# Redesigning a minibinder against ribosomal protein uS10

The target was small ribosomal subunit protein uS10 from Rhodopirellula baltica: MSTGPSEVIRIRMEAYDHAVLDQSARDIVDTVKATASIVHGPIPLPTRIERYTVLSSPFVNKKARQQYEIRTHKRLVDIVQASAKTIEALNKLSLPAGVDIKIKASAR

The starting design was an 87-residue minibinder: SLAMLRQKLKITRQFIDVVQIFIAANQRALAAAQARKRRHPHGRLGDAIQREIEAKQQRIRDLQQLLRKYQAVERRLERQIRRAEAQ

Backbone model:
């Protein structure tokens, strides 16, 4: 019954800056391909949008409201049956501090 | 920078968890393959199971070596962060 992939690394990536996020995702994918492991993605996930309305300030007229939003961009990368060389190479990657990475594993 | 060191430590700890999960899974698969070998010790099937056993053993050794490397990196990063916080 062991006909499918047995080991998967799932990397969830988030950043406020989509350009930095996409470059980091490319770096990960390139590293996996360079070490001859199988990679799926980067897959864009729905952007989280948080909206805020700030009460009137003394510098605006009575009806002015300030609204701003914070967008968190998300990408998903799956690595299938990663070799030890692939895992080692991923740890050596230097990723910008603005990119938050959550790494989970599953094994069948 | 301290922020970069903390990010590297967080990522390193997550890879330690990944490697530990893969070690445990391969140890379970090895035990299952050894049981199958005892039931089918000879012939093409026995030889195929023996190759699986040997592959799992090698995978476990490679992952254990990698785990030791990452644990050393973790300790180094922890020292670097403690020194940076003390300044």
């Amino acid at each position: 019954m062991s006909t499918g992939p047995s080991e998967v690394i799932r990397i969830r990536m988030e950043a406020y800056d989509h350009a930095v996020l996409d470059q980091s995702a490319r770096d990960i994918v390139d590293t996996v391909k360079a070490t001859a492991s199988i990679v799926h993605g980067p897959i864009p996930l729905p952007t989280r949008i948080e909206r805020y309305t700030v009460l009137s300030s003394p510098f605006v007229n009575k009806k002015a409201r300030q609204q701003y939003e914070i967008r968190t961009h998300k990408r998903l990368v799956d690595i299938v049956q990663a070799s030890a060389k692939t895992i080692e190479a991923l740890n050596k990657l230097s990723l910008p501090a603005g990119v938050d990475i959550k790494i989970k594993a599953s094994a069948r | 920078s301290l922020a970069m060191l903390r990010q590297k430590l967080k990522i390193t700890r997550q890879f330690i968890d990944v490697v530990q999960i893969f070690i445990a899974a391969n140890q379970r698969a090895l035990a299952a393959a050894q049981a199958r070998k005892r039931r089918h010790p000879h012939g093409r099937l026995g030889d195929a199971i023996q190759r699986e056993i040997e592959a799992k053993q090698q995978r476990i050794r490679d992952l254990q070596q990698l785990l030791r490397k990452y644990q050393a990196v973790e300790r180094r990063l922890e020292r670097q962060i403690r020194r940076a916080e003390a300044q």

The site comprised a target helix (A84, I87, E88, L90, N91), the loop around P96, and strands carrying E7, I9 and D100 through A107. The binder's first helix lay along the loop and strands, while its second mainly met the target helix.

All structures and binding outcomes here came from prediction, not measurement. Each variant was built on the running best, initially the starting design, and replacement positions always refer to the binder.

## 1. Positions 14 and 21

In silico, Q to M at position 14 with I to T at position 21 left affinity about the same, and neither was kept. Methionine gave up glutamine's hydrogen bonds to the backbone of target I101 and I103 but lay against that strand, so packing may have compensated. The smaller T21 still reached target A105.

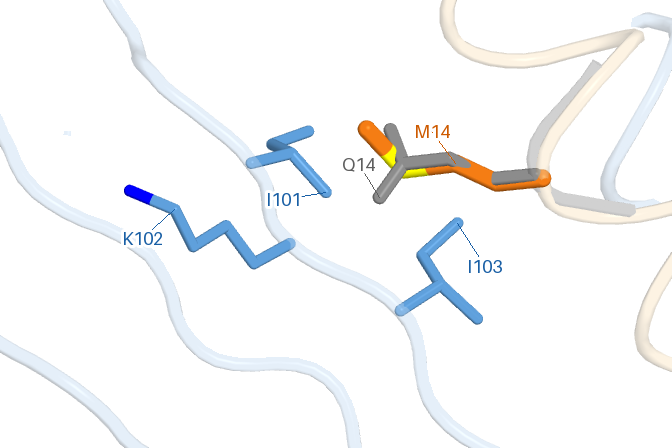
Q to M at position 14, with the old side chain gray, the new one orange, and target I101, K102 and I103 blue. The close-ups each come from a single predicted structure, whose polar contacts are dashed; the text goes by what most predictions agree on, which may be fewer bonds.

## 2. Positions 14, 52 and 59

The predicted interface for Q to M at position 14, E to A at position 52 and R to Y at position 59 was worse than that of the running best. M14 behaved as before, and position 52 had no stable contact either way. Y59 hydrogen-bonded to target E7 and the A82 backbone and reached target S2 and T3, but could not reproduce arginine's salt bridge with E7. That missing charge was a plausible cause, though not an isolated one.

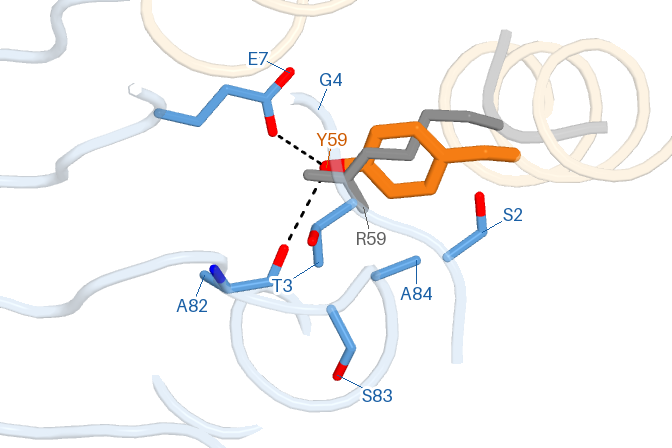
R to Y at position 59, near target S2, T3, E7 and A82.

## 3. Position 22

For F to N at position 22, the computed binding verdict was strongly unfavorable. The phenyl ring had covered target E7, I9, I87, A105 and A107, and with asparagine the binder could not be placed reliably. A small polar amide probably suited this largely hydrophobic patch poorly.

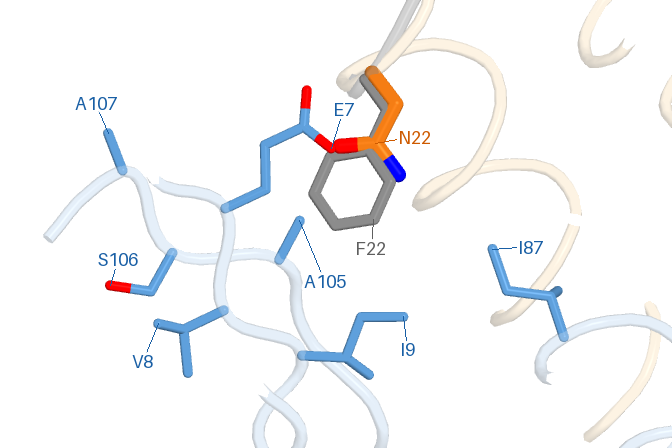
F to N at position 22, with target E7, I9, I87, A105 and A107.

## 4. Positions 7 and 14

With Q to R at position 7 and Q to M at position 14, the binder's modelled hold loosened. R7 retained hydrogen bonds to the backbone of target P96 and V99, added one to L95, and shifted its packing from target A97 to L95. M14 again traded hydrogen bonds for packing, while binder R59, L66 and Y70 lost contacts along the second helix. Arginine may have unsettled the fit, but it was never tested alone.

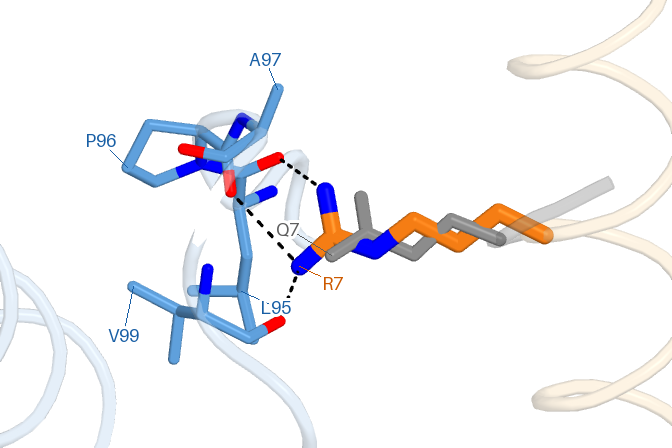
Q to R at position 7, beside target L95, P96, A97 and V99.

## 5. Positions 15 and 62

After F to H at position 15 and D to V at position 62, affinity was expected to fall sharply. F15 had nestled among target I87, L90, N91 and I103, whereas D62 only grazed target A84. No trustworthy pose emerged, so the new contacts were unknown. Putting a polar ring into that greasy spot seemed the likelier problem.

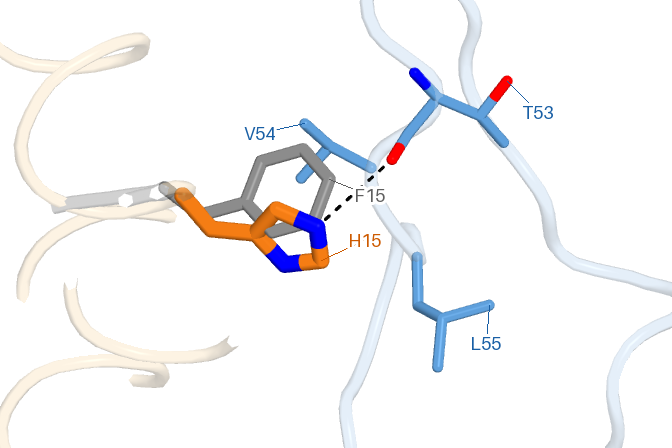
F to H at position 15, with the earlier binder overlaid on the new pose and target T53, V54 and L55 drawn.

## 6. Positions 7 and 14

In silico, Q to I at position 7 plus Q to F at position 14 lowered affinity greatly. I7 lost steady contact with the target loop, and F14 rested on target K102 and I103 without hydrogen bonding. Both glutamines had bonded to the target backbone, which hydrocarbon side chains cannot do. Removing both attachments together may have been too costly.

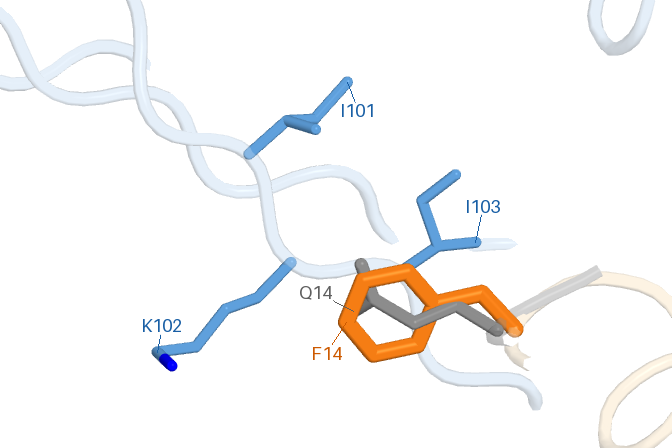
Q to F at position 14, beside target I101, K102 and I103.

## 7. Positions 12, 18 and 59

The computed interface for T to H at position 12, V to L at position 18 and R to H at position 59 ranked below the running best. H12 preserved the hydrogen bond to target N91, and L18 added target I87 to its contacts with I9 and A105. H59, being mostly uncharged, offered target E7 a hydrogen bond in place of a salt bridge and lost the target A82 backbone. Those losses may have outweighed the extra packing.

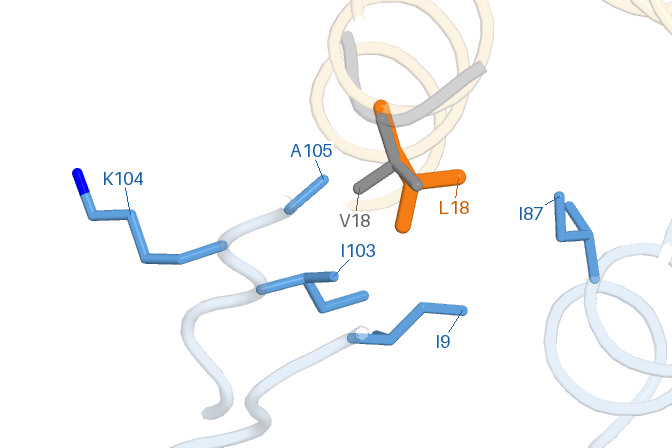
V to L at position 18, among target I9, I87 and A105.

## 8. Positions 12 and 70

For T to H at position 12 with Y to L at position 70, the predicted verdict was favorable, and this variant became the running best. H12 both hydrogen-bonded to target N91 and leaned against it. L70 also touched N91 but shed tyrosine's packing and backbone hydrogen bonds at target I87 and E88, while binder V19 gained contact with I87. Perhaps the smaller side chain let the helices settle more comfortably.

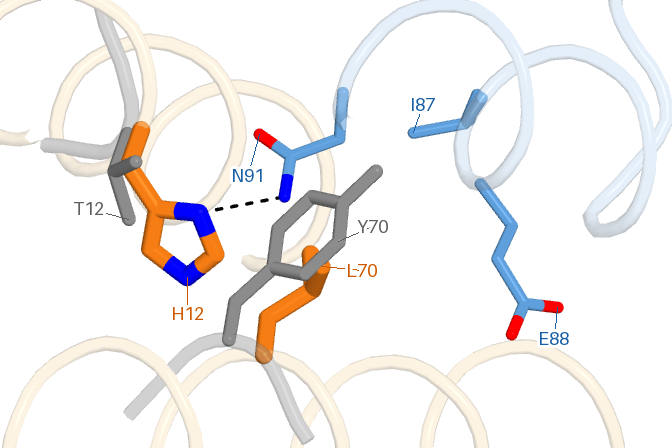
Y to L at position 70 and T to H at position 12, with target I87, E88 and N91.

## 9. Positions 7 and 12

With Q to F at position 7 and H to Y at position 12, the predicted hold was essentially unchanged, so the running best stood. F7 lost the backbone hydrogen bonds to the target loop and only brushed its L95 and V99. Y12 touched target N91 without bonding to it, and binder F15 gained target I9. The lost hydrogen bonds were apparently dispensable in this setting.

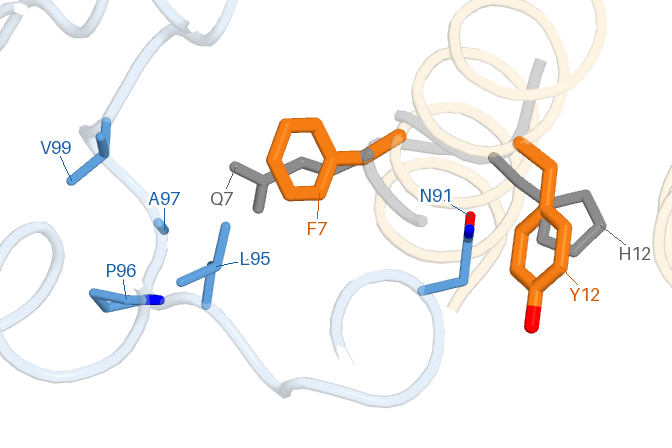
Q to F at position 7 and H to Y at position 12, with target N91, L95, P96 and V99.

## 10. Positions 11, 14 and 56

Given I to M at position 11, Q to F at position 14 and K to Y at position 56, affinity was expected to stay put, and none was carried forward. M11 and F14 packed along the target strand at I101 and I103, replacing glutamine's hydrogen bonds. Y56 reached target T3, G4 and P5, where lysine had made no lasting contact. The added contacts brought no evident net benefit.

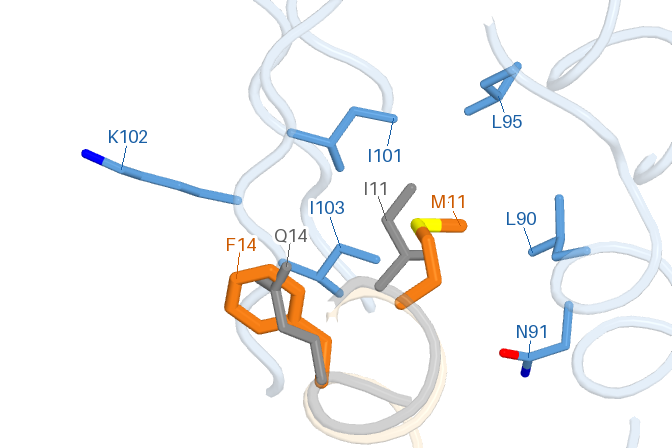
Q to F at position 14 and I to M at position 11, near target L95, I101, K102 and I103.

## 11. Positions 8 and 15

In silico, K to R at position 8 with F to L at position 15 reduced affinity. Position 8 stayed peripheral, skimming target N91 instead of S94. L15 met the same target residues as phenylalanine (I87, L90, N91 and I103), so the contacts did not explain the drop. Leucine may simply have filled that space less completely.

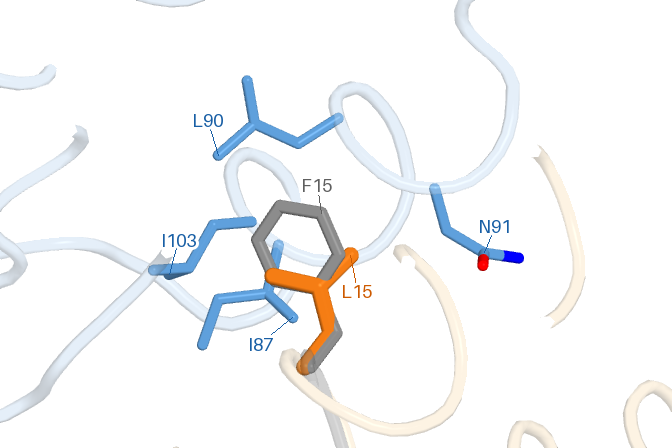
F to L at position 15, among target I87, L90, N91 and I103.

## 12. Position 22

The predicted interface for F to L at position 22 was about level with the running best, which stayed in place. L22 kept target E7 but lost I9, A105 and A107, while binder V18 and A25 picked up target strand contacts. Set beside the asparagine result, this suggested that hydrophobicity mattered more here than an aromatic ring.

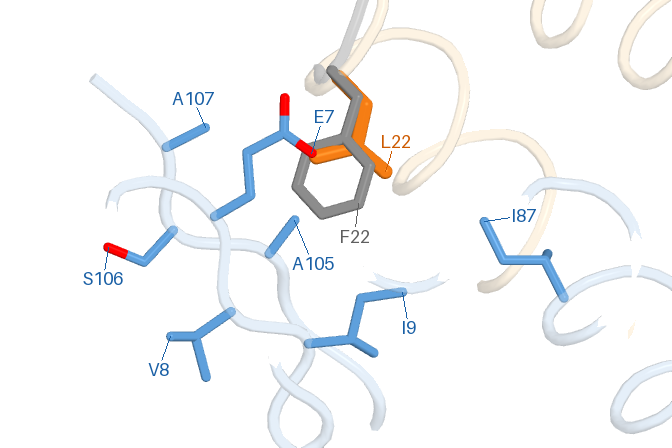
F to L at position 22, with target E7, I9, A105 and A107.

## 13. Position 15

For F to T at position 15, the modelled verdict was unfavorable. Threonine gained a hydrogen bond to target N91 but no longer reached target I87, L90 or I103. As a lone replacement, it gave the cleanest indication that this position needed hydrophobic bulk more than a polar bond.

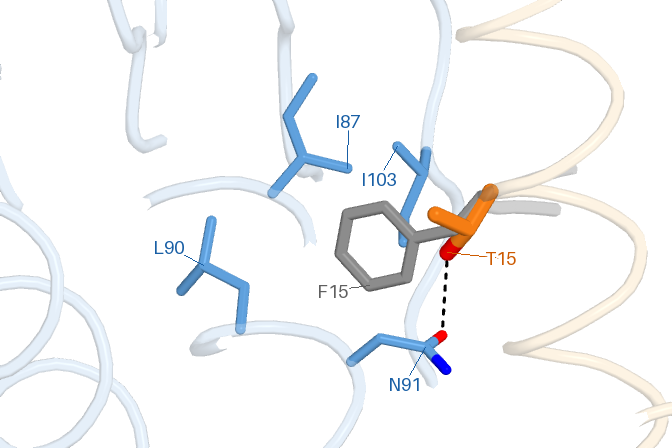
F to T at position 15, with target I87, L90, N91 and I103.

## 14. Positions 26 and 69

With N to R at position 26 and K to H at position 69, the computed hold loosened greatly. R26 formed a salt bridge with target E7 where asparagine had hydrogen-bonded, but binder R59 lost both E7 and the target A82 backbone. H69 also gave up lysine's salt bridge with target E88. Competition between the arginines, the lost E88 pairing, or both could have been responsible.

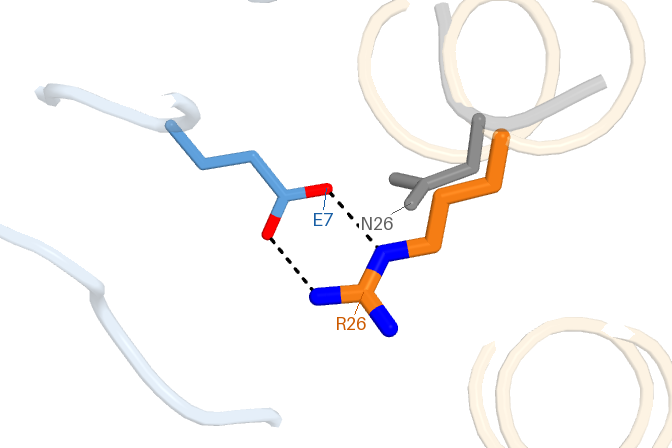
N to R at position 26, beside target E7.

## 15. Positions 7, 54 and 55

After Q to H at position 7, E to R at position 54 and A to R at position 55, affinity was expected to rise slightly, and all three entered the running best. H7 still lay against target A97 and bonded to the backbone of target P96 and V99, though no longer to that of A97. Positions 54 and 55 had no consistent target contact before or after. The contacts left this small gain unexplained.

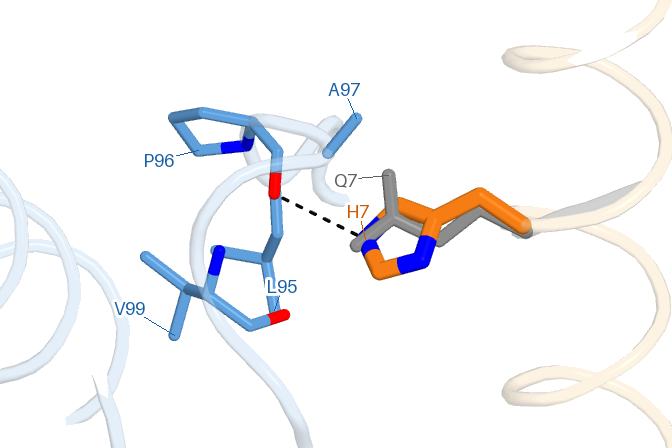
Q to H at position 7, beside target L95, P96, A97 and V99.

## 16. Position 14

In silico, Q to M at position 14 made no appreciable difference to affinity, and glutamine stayed. Backbone hydrogen bonds to target I101 and I103 again gave way to packing along I101 through I103. Seen alone, the exchange looked even, which pointed toward the accompanying replacements as the trouble in variants 2 and 4.

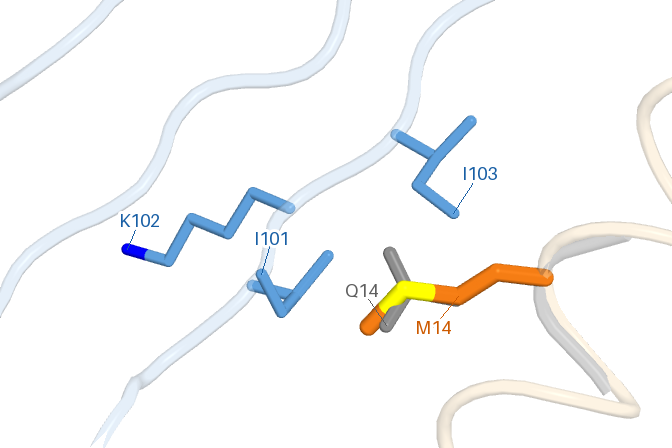
Q to M at position 14, along target I101, K102 and I103.

## 17. Positions 4, 11 and 59

The modelled interface for M to F at position 4, I to M at position 11 and R to W at position 59 was far worse than that of the running best. F4 lost methionine's contact with target A97, while M11 added target L95. W59 covered target E7, S83 and A84 and hydrogen-bonded to E7, but lacked the salt bridge and the bond to the target A82 backbone. Losing arginine was again a suspect, although position 4 could have contributed.

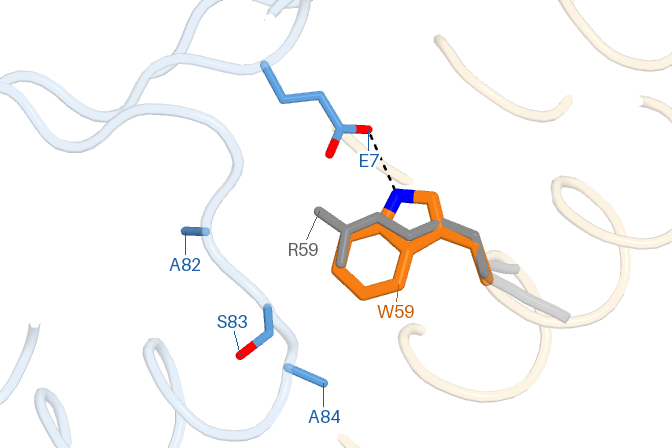
R to W at position 59, with target E7, A82, S83 and A84.

## 18. Position 66

For L to F at position 66, the predicted verdict was heavily unfavorable. Both side chains touched target A84, I87 and E88, so the local contacts offered no explanation. Farther away, binder H7 lost its bond to target V99, and binder H12 its packing against target N91. The bulkier ring may have shifted how the binder sat.

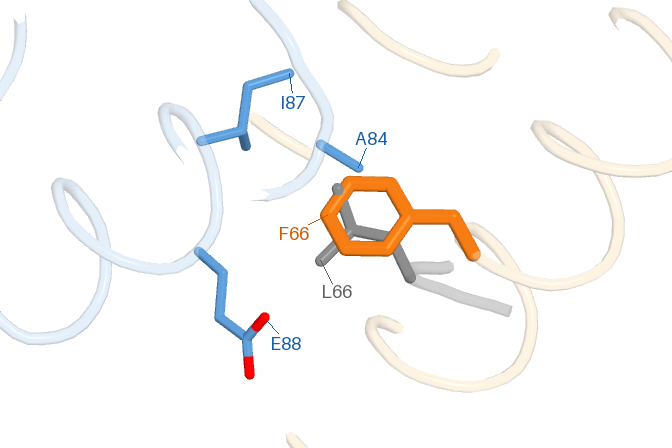
L to F at position 66, against target A84, I87 and E88.

## 19. Position 12

With H to T at position 12, the predicted hold tightened slightly, making this the running best. The restored threonine hydrogen-bonded to and packed against target N91, as histidine had, and binder F15 regained target I87. A compact side chain may have left F15 better seated.

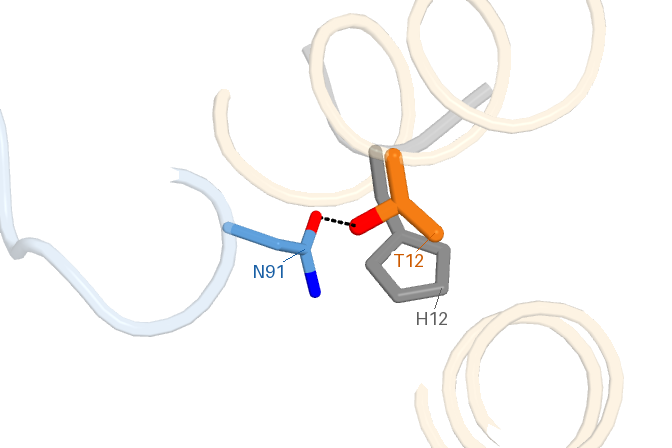
H to T at position 12, beside target N91.

## The best design and what the target wants

Variant 19 was the best overall: SLAMLRHKLKITRQFIDVVQIFIAANQRALAAAQARKRRHPHGRLGDAIQREIRRKQQRIRDLQQLLRKLQAVERRLERQIRRAEAQ

It carried Q to H at position 7, E to R at position 54, A to R at position 55 and Y to L at position 70. Its interface was predicted with confidence and ranked far above the start. Because position 12 reverted without penalty, L70 was the likelier source of the gain in variant 8, though it was never tested alone.

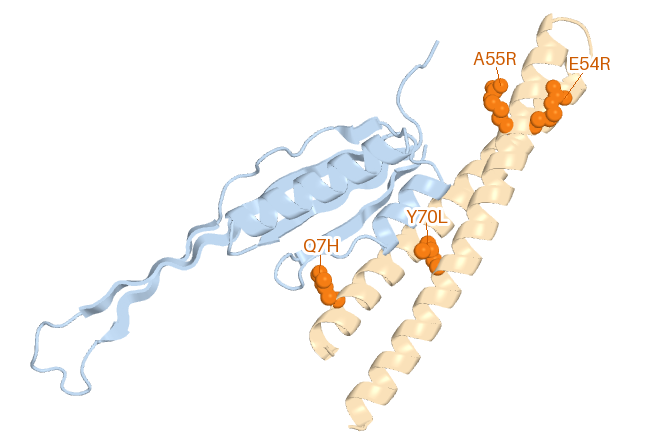
The final complex, with the target pale blue, the binder pale orange and side chains differing from the start as orange spheres.

The predictions favored a hydrophobic center on the binder: phenylalanine at position 15 against target I87, L90 and I103, phenylalanine or leucine at 22 over the strands, and leucines at 66 and 70 against the target helix.

Around that center, they favored keeping binder R59 paired with target E7 and binder K69 with target E88, although both were only changed in combinations. Binder K10 paired with target D100 but was never varied. Threonine had a slight edge over histidine at position 12, position 14 accepted glutamine or methionine, and histidine or glutamine at 7 suited the target's loop backbone.

They argued against small or polar residues at 15, asparagine at 22, phenylalanine at 66 and, more tentatively, disturbing the salt bridges or making 7 and 14 nonpolar together. Side chains of fitting size and charge appeared to matter more to predicted binding than additional contacts.